A lysine in a loop of archaeal guanylate kinase stood out at the site considered here, where the starting nanobody gathered aromatic, aliphatic and acidic side chains around it. Neighbouring loops, helices and a strand completed the surface.

Target sequence: MKNGKLILIIGPTCSGKTVITNYILHNRKNTSRAVSYTTRSPRDSEKNNIDYHFISSDRFNEMINNDEFIEYENVHGNLYGTTKDSFNLINKGKDVIKIIDYKGALKIISLGIKCTSIFICPKDKDIAIKRIKDRGDNDVISRLKSFDDEMLHKNDFDYLIYNDDSTDINFIINKVIKIIDS

Starting nanobody: QVQLQESGGGLVQAGGSLRLSCAASGGTFRRLVMGWFRQAPGKEREFVAASVGVVDLTYYADSVRGRFTISRDNAKNTVYLEMNSLKPEDTAVYYCAATPGESSDIDSPSSYQFWGQGTQVTVSS

Predicted structure:
């Protein structure tokens, strides 16, 4: 049995990564998501163990001390991490999609794992910046800096896809599926 | 510096089995990508199998998938290649290779920083 594929979905906040990933998971056989651990509180639309493993800072630090992560990063004042067992289904022929920031993605790539990396971002970043400000988070400056940092890496991955408000989401989803199946 | 030493090669009849070992010293073994390559006379060195130790993933060339198994023993700093259902075309010098995992192109010899001396495997018909 051939190994499954690892697909990394990278890009700044508000780029549509979750919507695109959820569509693919719902409509594509033999595909799962590698869910990150985070210390961030869930948003109203998010579910534990589906969107993230939402855990306390104390539990996250315990996992660090137990050497359970292959990578973890501080993003917007919250920790995000990928455990050593996140990709085991690949050995069983299952495709795995991982939504991750650029730092985590580069770390995963550096491990020698065969993967396809897809950067998704808006072409009109003024709208994305406005959405960050409009959310009213306490760390708006930090989030804008993180957005800018992520955008500097848009050309560092295998594929670049623009997802603007005028773009038909079905076109983007079909493009991602063609990349995965290529 | 990582040093690699292969063992377990030899002569075997077609359909038989061999297990190669590669002992590693130096470096942090569990974080290394470990690979097996082979080179038949007059041919280029070709990928056989790889193990990405940190995430416990294994990869195989199509010609050996289902017949060969790569595995690790982290306590002994040793990677193994269990070769079953051997064919005359498996005859080659087998090389162990290692890299700190700074490359995603694990089936290319150029991705590996450290190499063993090789061990001969000969499969008679």
């Amino acid at each position: 049995m051939k190994n499954g594929k690892l697909i990394l979905i990278i890009g700044p906040t508000c780029s549509g990564k979750t919507v695109i990933t959820n569509y693919i998971l719902h409509n594509r056989k033999n595909t799962s998501r590698a869910v990150s651990y985070t210390t961030r509180s869930p948003r109203d639309s998010e579910k534990n163990n589906i969107d993230y493993h939402f855990i306390s800072s104390d539990r996250f630090n315990e996992m660090i001390n137990n050497d359970e992560f292959i990578e973890y990063e501080n993003v917007h004042g919250n920790l995000y991490g990928t455990t050593k067992d996140s990709f085991n289904l690949i050995n069983k022929g299952k495709d795995v999609i991982k939504i991750i920031d650029y730092k985590g993605a580069l770390k995963i790539i550096s491990l020698g794992i065969k993967c396809t990396s897809i950067f998704i971002c808006p072409k009109d970043k003024d709208i994305a910046i406005k959405r960050i400000k409009d959310r009213g988070d306490n760390d708006v400056i930090s989030r804008l800096k993180s957005f800018d940092d992520e955008m500097l890496h848009k050309n560092d991955f295998d594929y670049l896809i623009y997802n603007d408000d005028s773009t038909d989401i079905n076109f983007i989803i079909n493009k991602v599926i063609k990349i995965i199946d290529s | 510096q990582v040093q690699l030493q292969e063992s377990g090669g030899g002569l075997v009849q077609a359909g038989g089995s061999l297990r190669l070992s590669c002992a590693a010293s130096g470096g942090t073994f569990r974080r290394l990508v470990m690979g097996w390559f082979r080179q038949a006379p007059g041919k280029e060195r070709e990928f056989v199998a790889a193990s990405v130790g940190v995430v416990d993933l294994t990869y195989y060339a199509d010609s050996v998938r289902g017949r060969f198994t790569i595995s690790r023993d982290n306590a002994k700093n040793t990677v193994y290649l269990e070769m079953n259902s051997l064919k005359p075309e498996d005859t080659a010098v087998y090389y162990c290779a290692a890299t700190p995992g700074e490359s995603s192109d694990i089936d290319s010899p150029s991705s590996y920083q450290f190499w063993g001396q090789g061990t001969q495997v000969t499969v008679s018909s």

Nothing was measured experimentally: all structures and outcomes were computed predictions. Residues are numbered sequentially along each chain, without an antibody numbering scheme. Substitutions are always in the binder, and each design was compared with its parent, the best design up to that point.

At the outset, binder CDR2 laid Val54, Val55 and Leu57 over a hydrophobic patch formed by target Ile70, Phe87, Ile90, Leu111 and Ile113. CDR3 made backbone hydrogen bonds with target Ser110 and Leu111. The lysine, target Lys114, lay against binder Tyr59 and Ile106 and formed a salt bridge with binder Asp107.

E102G and S108R, both in CDR3, were together predicted to boost binding. Gly102 kept the backbone hydrogen bond to target Ser110, which needs no side chain, while position 108 had no lasting target contact before or after. Binder Ser104 came to rest against target Lys114, and binder Gly101 lost its bond to target Leu111. Neither substitution could be credited alone, and both were carried forward.

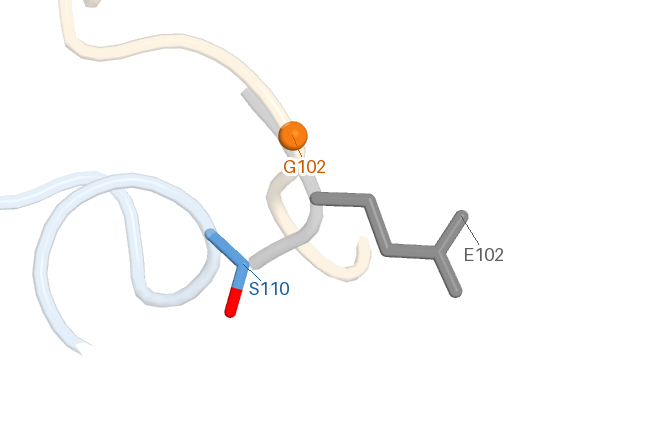
E102G near target Ser110, with the old side chain in gray, the new in orange and target residues in blue, as in all close-ups. Only one of the repeated predictions is pictured each time, with dashes for its possible hydrogen bonds; the text goes by what most predictions agree on, which may be fewer bonds.

With Y59N in CDR2, predicted binding was weaker. The tyrosine had lain against target Lys114, whereas asparagine only grazed that residue and target Asn3. The shorter side chain probably could not replace the ring's cover of the lysine's hydrocarbon stem.

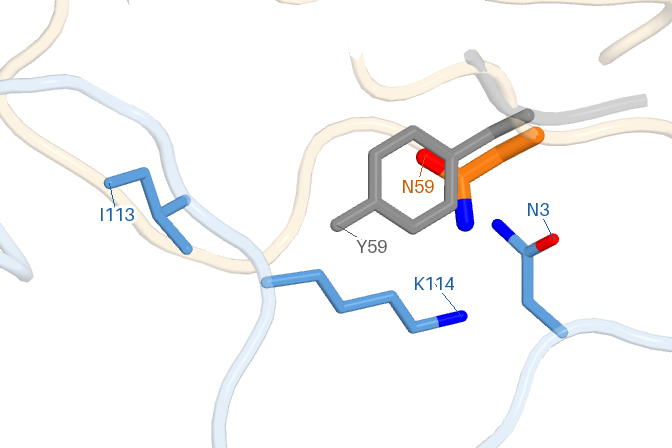
Y59N with target Asn3, Ile113 and Lys114.

V52N, also in CDR2, was predicted to boost binding. Valine had only brushed target residues 111 to 113, but asparagine hydrogen-bonded to the backbone of Leu111 and Gly112. Its amide apparently suited exposed backbone groups that a hydrocarbon could not satisfy. Binder Val33 also settled against target Gly112, and binder Tyr59 gained a hydrogen bond to the backbone of target Lys114. This design became the parent.

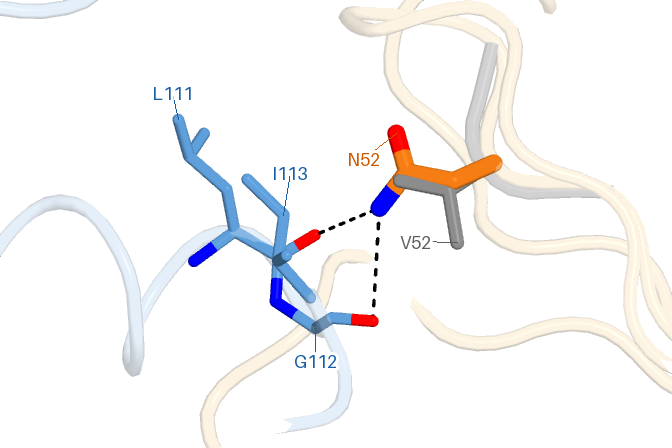
V52N with target Leu111, Gly112 and Ile113.

Predicted binding was weaker after S104R in CDR3. Arginine kept serine's contact with target Lys114 and added contact with Ile109, a hydrogen bond to the Cys115 backbone and a salt bridge with Asp158. However, binder Val33 and Ile106 came away from target Gly112, and Tyr59 lost its hydrogen bond. The new interactions may have come at the expense of the central fit.

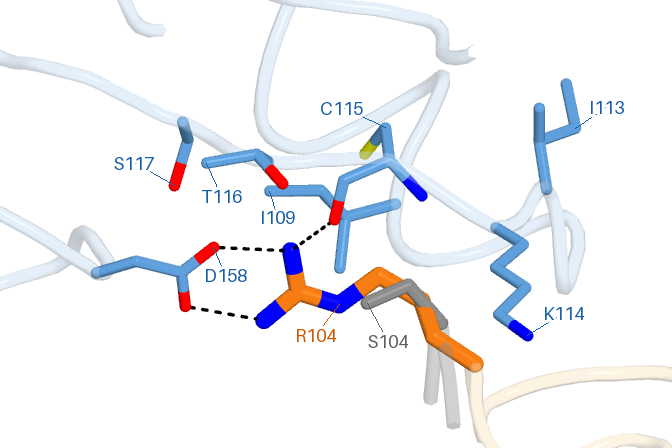
S104R with target residues including Ile109, Lys114, Cys115 and Asp158.

Y59F was predicted to diminish binding greatly. The parent's tyrosine both lay against target Lys114 and bonded to its backbone, but the phenylalanine design could not be placed reliably on the target. Since the two residues differ only by a hydroxyl, that group and its hydrogen bond were probably important.

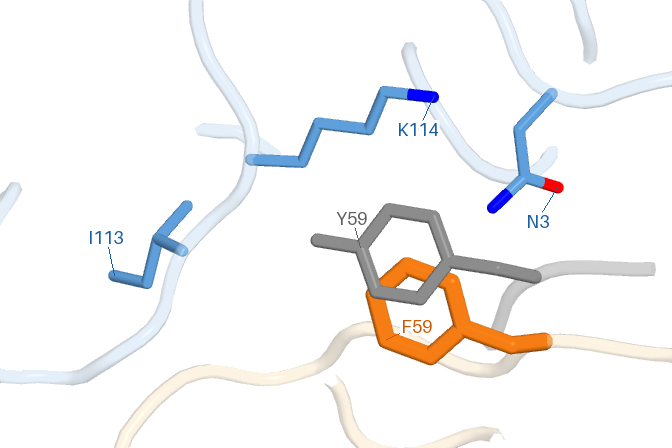
Y59F with target Asn3, Ile113 and Lys114.

Combining V55Q in CDR2 with G102S in CDR3 made predicted binding much weaker. Val55 had nestled against target Ile70 and Ile113, and Gly102 had bonded to target Ser110. No dependable arrangement emerged for the new complex. A polar amide on the hydrophobic patch or crowding at position 102 could have been responsible.

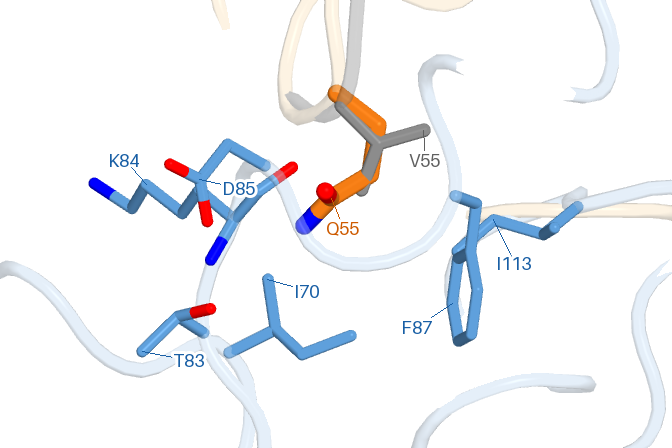
V55Q, laid onto the parent's pose, with target residues including Ile70, Phe87 and Ile113.

For G102R, predicted binding was far weaker. The backbone hydrogen bond to target Ser110 gave way to a glancing contact. Binder Gly101 bonded to target Gly112, Val33 lost contact there, and binder Arg31 approached the like-charged target Lys107. Glutamate had supported the Ser110 bond earlier, so glycine was not essential to it, but arginine's bulk or charge seemed to displace the loop.

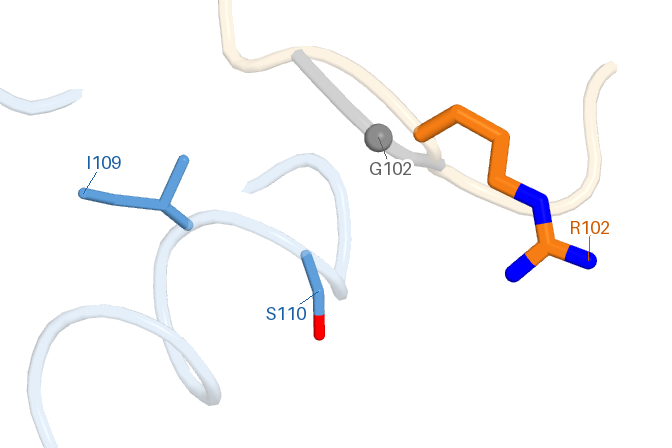
G102R with target Ile109 and Ser110.

The pair L57V and G102L was predicted to diminish binding sharply. Leu57 in CDR2 had reached target Phe87 and Ile90, while Gly102 had held Ser110. The new design's position on the target was too uncertain to assign contacts. Valine may have been too short, or leucine too bulky, but their effects were not separated.

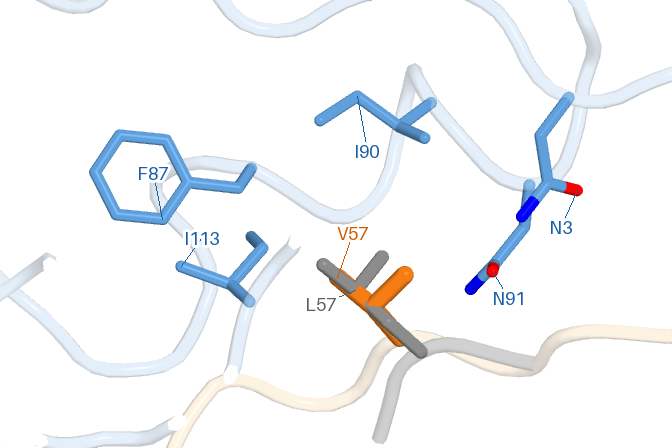
L57V with target residues including Phe87, Ile90 and Ile113.

G101S in CDR3 left predicted binding much weaker. Glycine had skimmed target Ser110, Leu111 and Gly112, whereas serine made no persistent contact. Binder Asn52 lost its bond to target Gly112, and Tyr59 lost both its interactions with target Lys114. Glycine's small size or backbone freedom probably helped the neighbouring residues seat themselves.

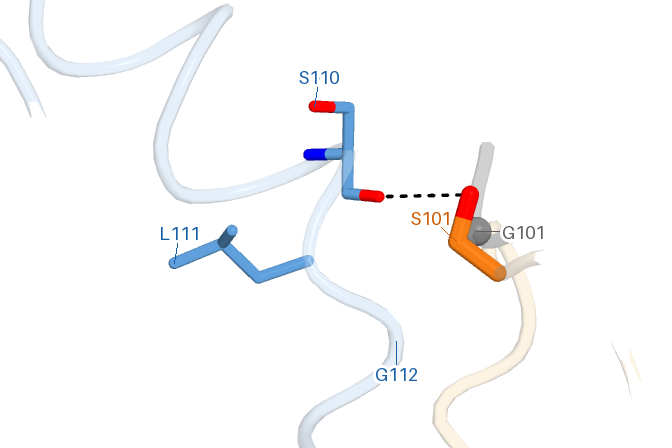
G101S with target Ser110, Leu111 and Gly112.

With D56P in CDR2, predicted binding was stronger. Aspartate's backbone had hydrogen-bonded to target Asn91, while proline made only light contact with Lys84, Asn88 and Asn91. Binder Leu57 also lost contact with target Ile90. These contacts did not explain the gain, although proline may have stiffened the loop in a suitable shape. The substitution was carried forward.

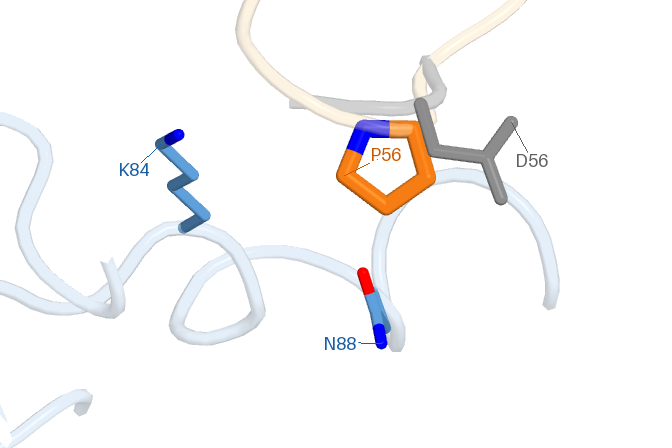
D56P with target Lys84 and Asn88.

Y112M in CDR3 was predicted to diminish binding. Neither tyrosine nor methionine touched the target consistently, and binder Ser104 actually gained contact and a hydrogen bond with target Cys115. The cause was unclear, though the tyrosine may have supported its own loop.

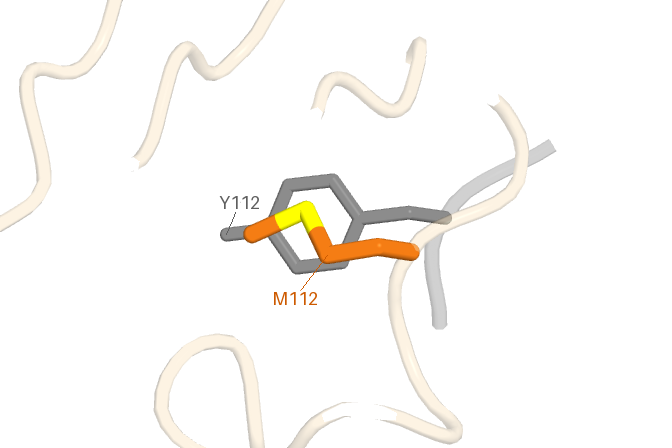
Y112M, with no target residue close enough to be drawn.

Predicted binding was far weaker when N52V was combined with Y59E. The parent's residues had bonded to the backbone of target Leu111, Gly112 and Lys114, and without them no convincing complex was modelled. Glutamate's potential attraction to the lysine evidently did not rescue the pair, although the reversion to valine prevented judging it alone.

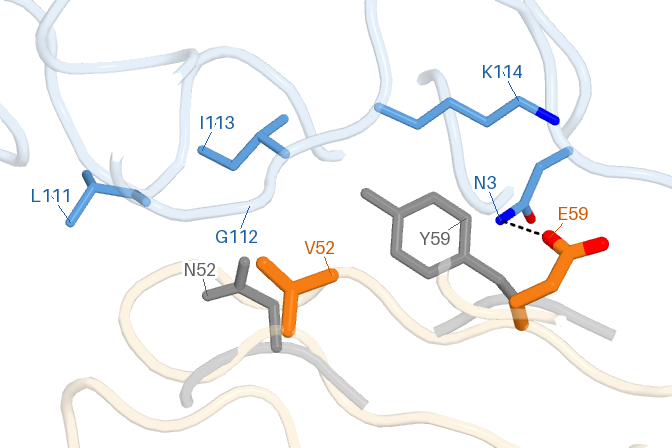
Y59E and N52V with target Asn3 and residues 111 to 114.

V33T in CDR1, together with Y59W, was predicted to diminish binding greatly. Threonine lost valine's faint contact with target Leu111 and Gly112. Tryptophan gave up tyrosine's hold on Lys114 and merely brushed Asn3. Binder Asn52 and Ile106 also lost interactions with target Gly112, although Pro56 and Leu57 engaged target Asn91 and Ile90. The larger ring may have fitted poorly, but threonine could also have contributed.

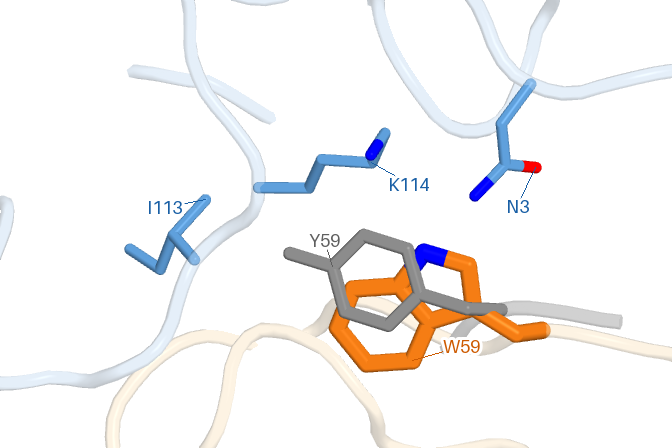
Y59W with target Asn3, Ile113 and Lys114.

Y59R gave much weaker predicted binding. Tyrosine's ring contact and hydrogen bond with target Lys114 had no identifiable replacement, because the complex could not be modelled with confidence. Arginine can donate hydrogen bonds, but it is flexible and would have placed a positive charge beside the lysine.

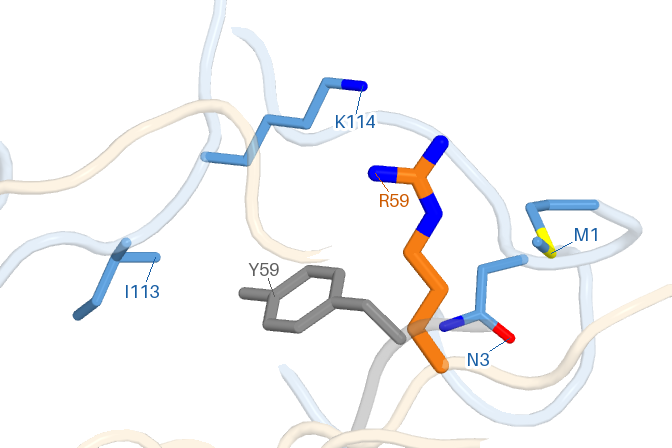
Y59R with target Met1, Asn3, Ile113 and Lys114.

D107I in CDR3 was predicted to diminish binding. Isoleucine still touched target Lys114 but could not form aspartate's salt bridge. Binder Tyr59 lost its hydrogen bond, and Ser104 shifted from target Lys114 to Cys115. New bonds from binder Pro56 to target Asn91 and binder Arg65 to target Asn3 did not compensate, suggesting that charge pairing helped organize this region.

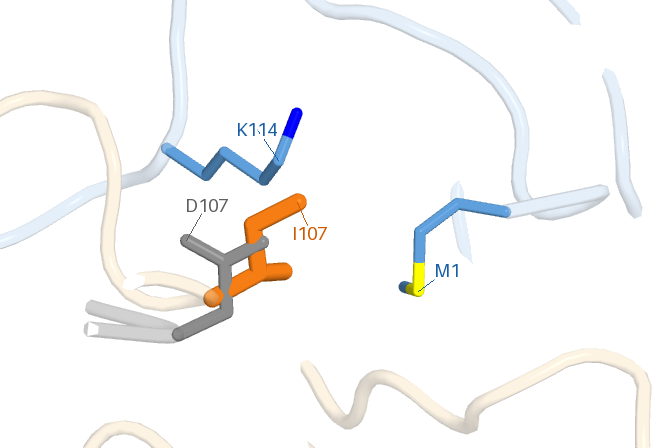
D107I with target Met1 and Lys114.

After L32A in CDR1, predicted binding was weaker. Neither residue had a stable target contact. Binder Pro56 and Leu57 engaged target Asn91 and Ile90, while binder Arg31 moved near the like-charged target Lys84. That repulsion, or lost support within the nanobody, might have contributed, but the contacts gave no firm explanation.

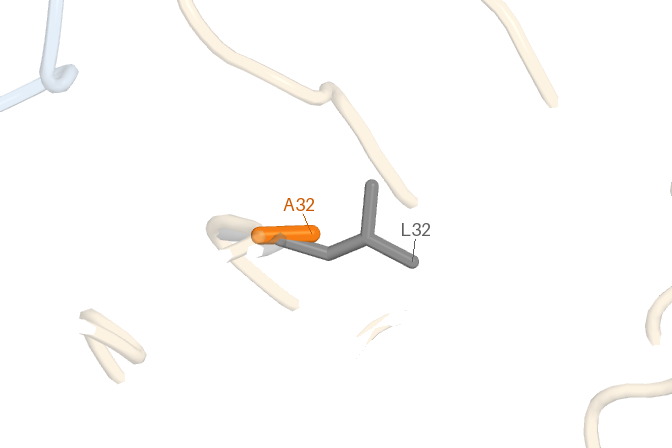
L32A, with no target residue close enough to be drawn.

N52I and T58N, both in CDR2, were together predicted to diminish binding markedly. Isoleucine rested on target Gly112 but could not reproduce asparagine's hydrogen bonds, while Asn58 preserved threonine's backbone bonds to target Asn3 and Asn91. Binder Pro56 and Leu57 gained contacts, and Ser104 left target Lys114. Losing the amide at position 52 was the likelier cause, given the V52N result, though it was not isolated here.

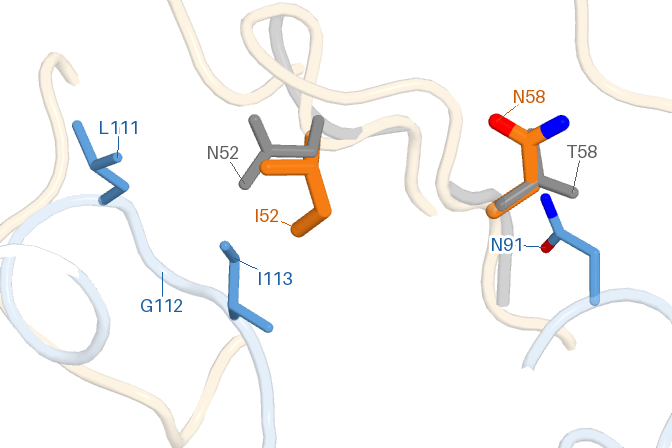
N52I and T58N with target Asn91, Leu111, Gly112 and Ile113.

The best design overall carried V52N, D56P, E102G and S108R. Its predicted binding was much stronger than that of the starting nanobody, and its interface was modelled with moderate confidence.

Final nanobody: QVQLQESGGGLVQAGGSLRLSCAASGGTFRRLVMGWFRQAPGKEREFVAASNGVVPLTYYADSVRGRFTISRDNAKNTVYLEMNSLKPEDTAVYYCAATPGGSSDIDRPSSYQFWGQGTQVTVSS

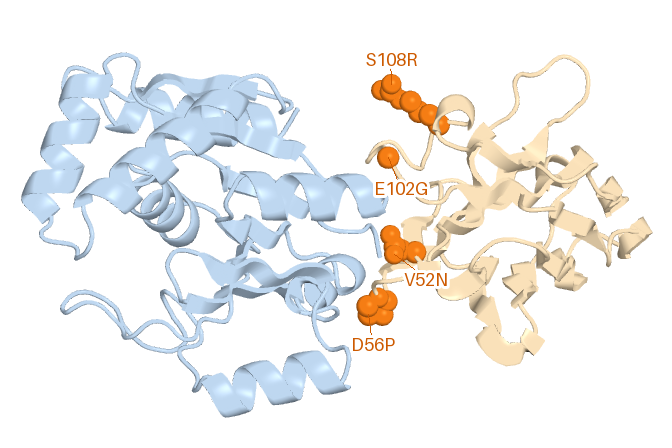
The final complex, with the target in pale blue, the binder in pale orange and side chains that differ from the start as orange spheres.

The predictions favored a binder that satisfied the exposed backbone of target residues 110 to 114 and enclosed Lys114. This called for an amide at binder position 52, tyrosine with its hydroxyl at 59, an acid at 107, and serine rather than arginine at 104. Glycine was preferred at 101 and 102, and proline at 56. Val54, Val55 and Leu57 covered the hydrophobic patch, and the Thr58 backbone bonded to target Asn3 and Asn91, though none of these binder residues was tested alone. Framework Asp62 and Arg65 added contacts with the target's N-terminus.

The predictions argued against replacing Tyr59, putting a hydrophobic residue at 52 or 107, enlarging the CDR3 glycines, or trimming binder Leu32 and Tyr112 merely because they lay off the interface. Extra peripheral contacts did not make up for disturbing the hydrogen bonds to target Gly112 and Lys114.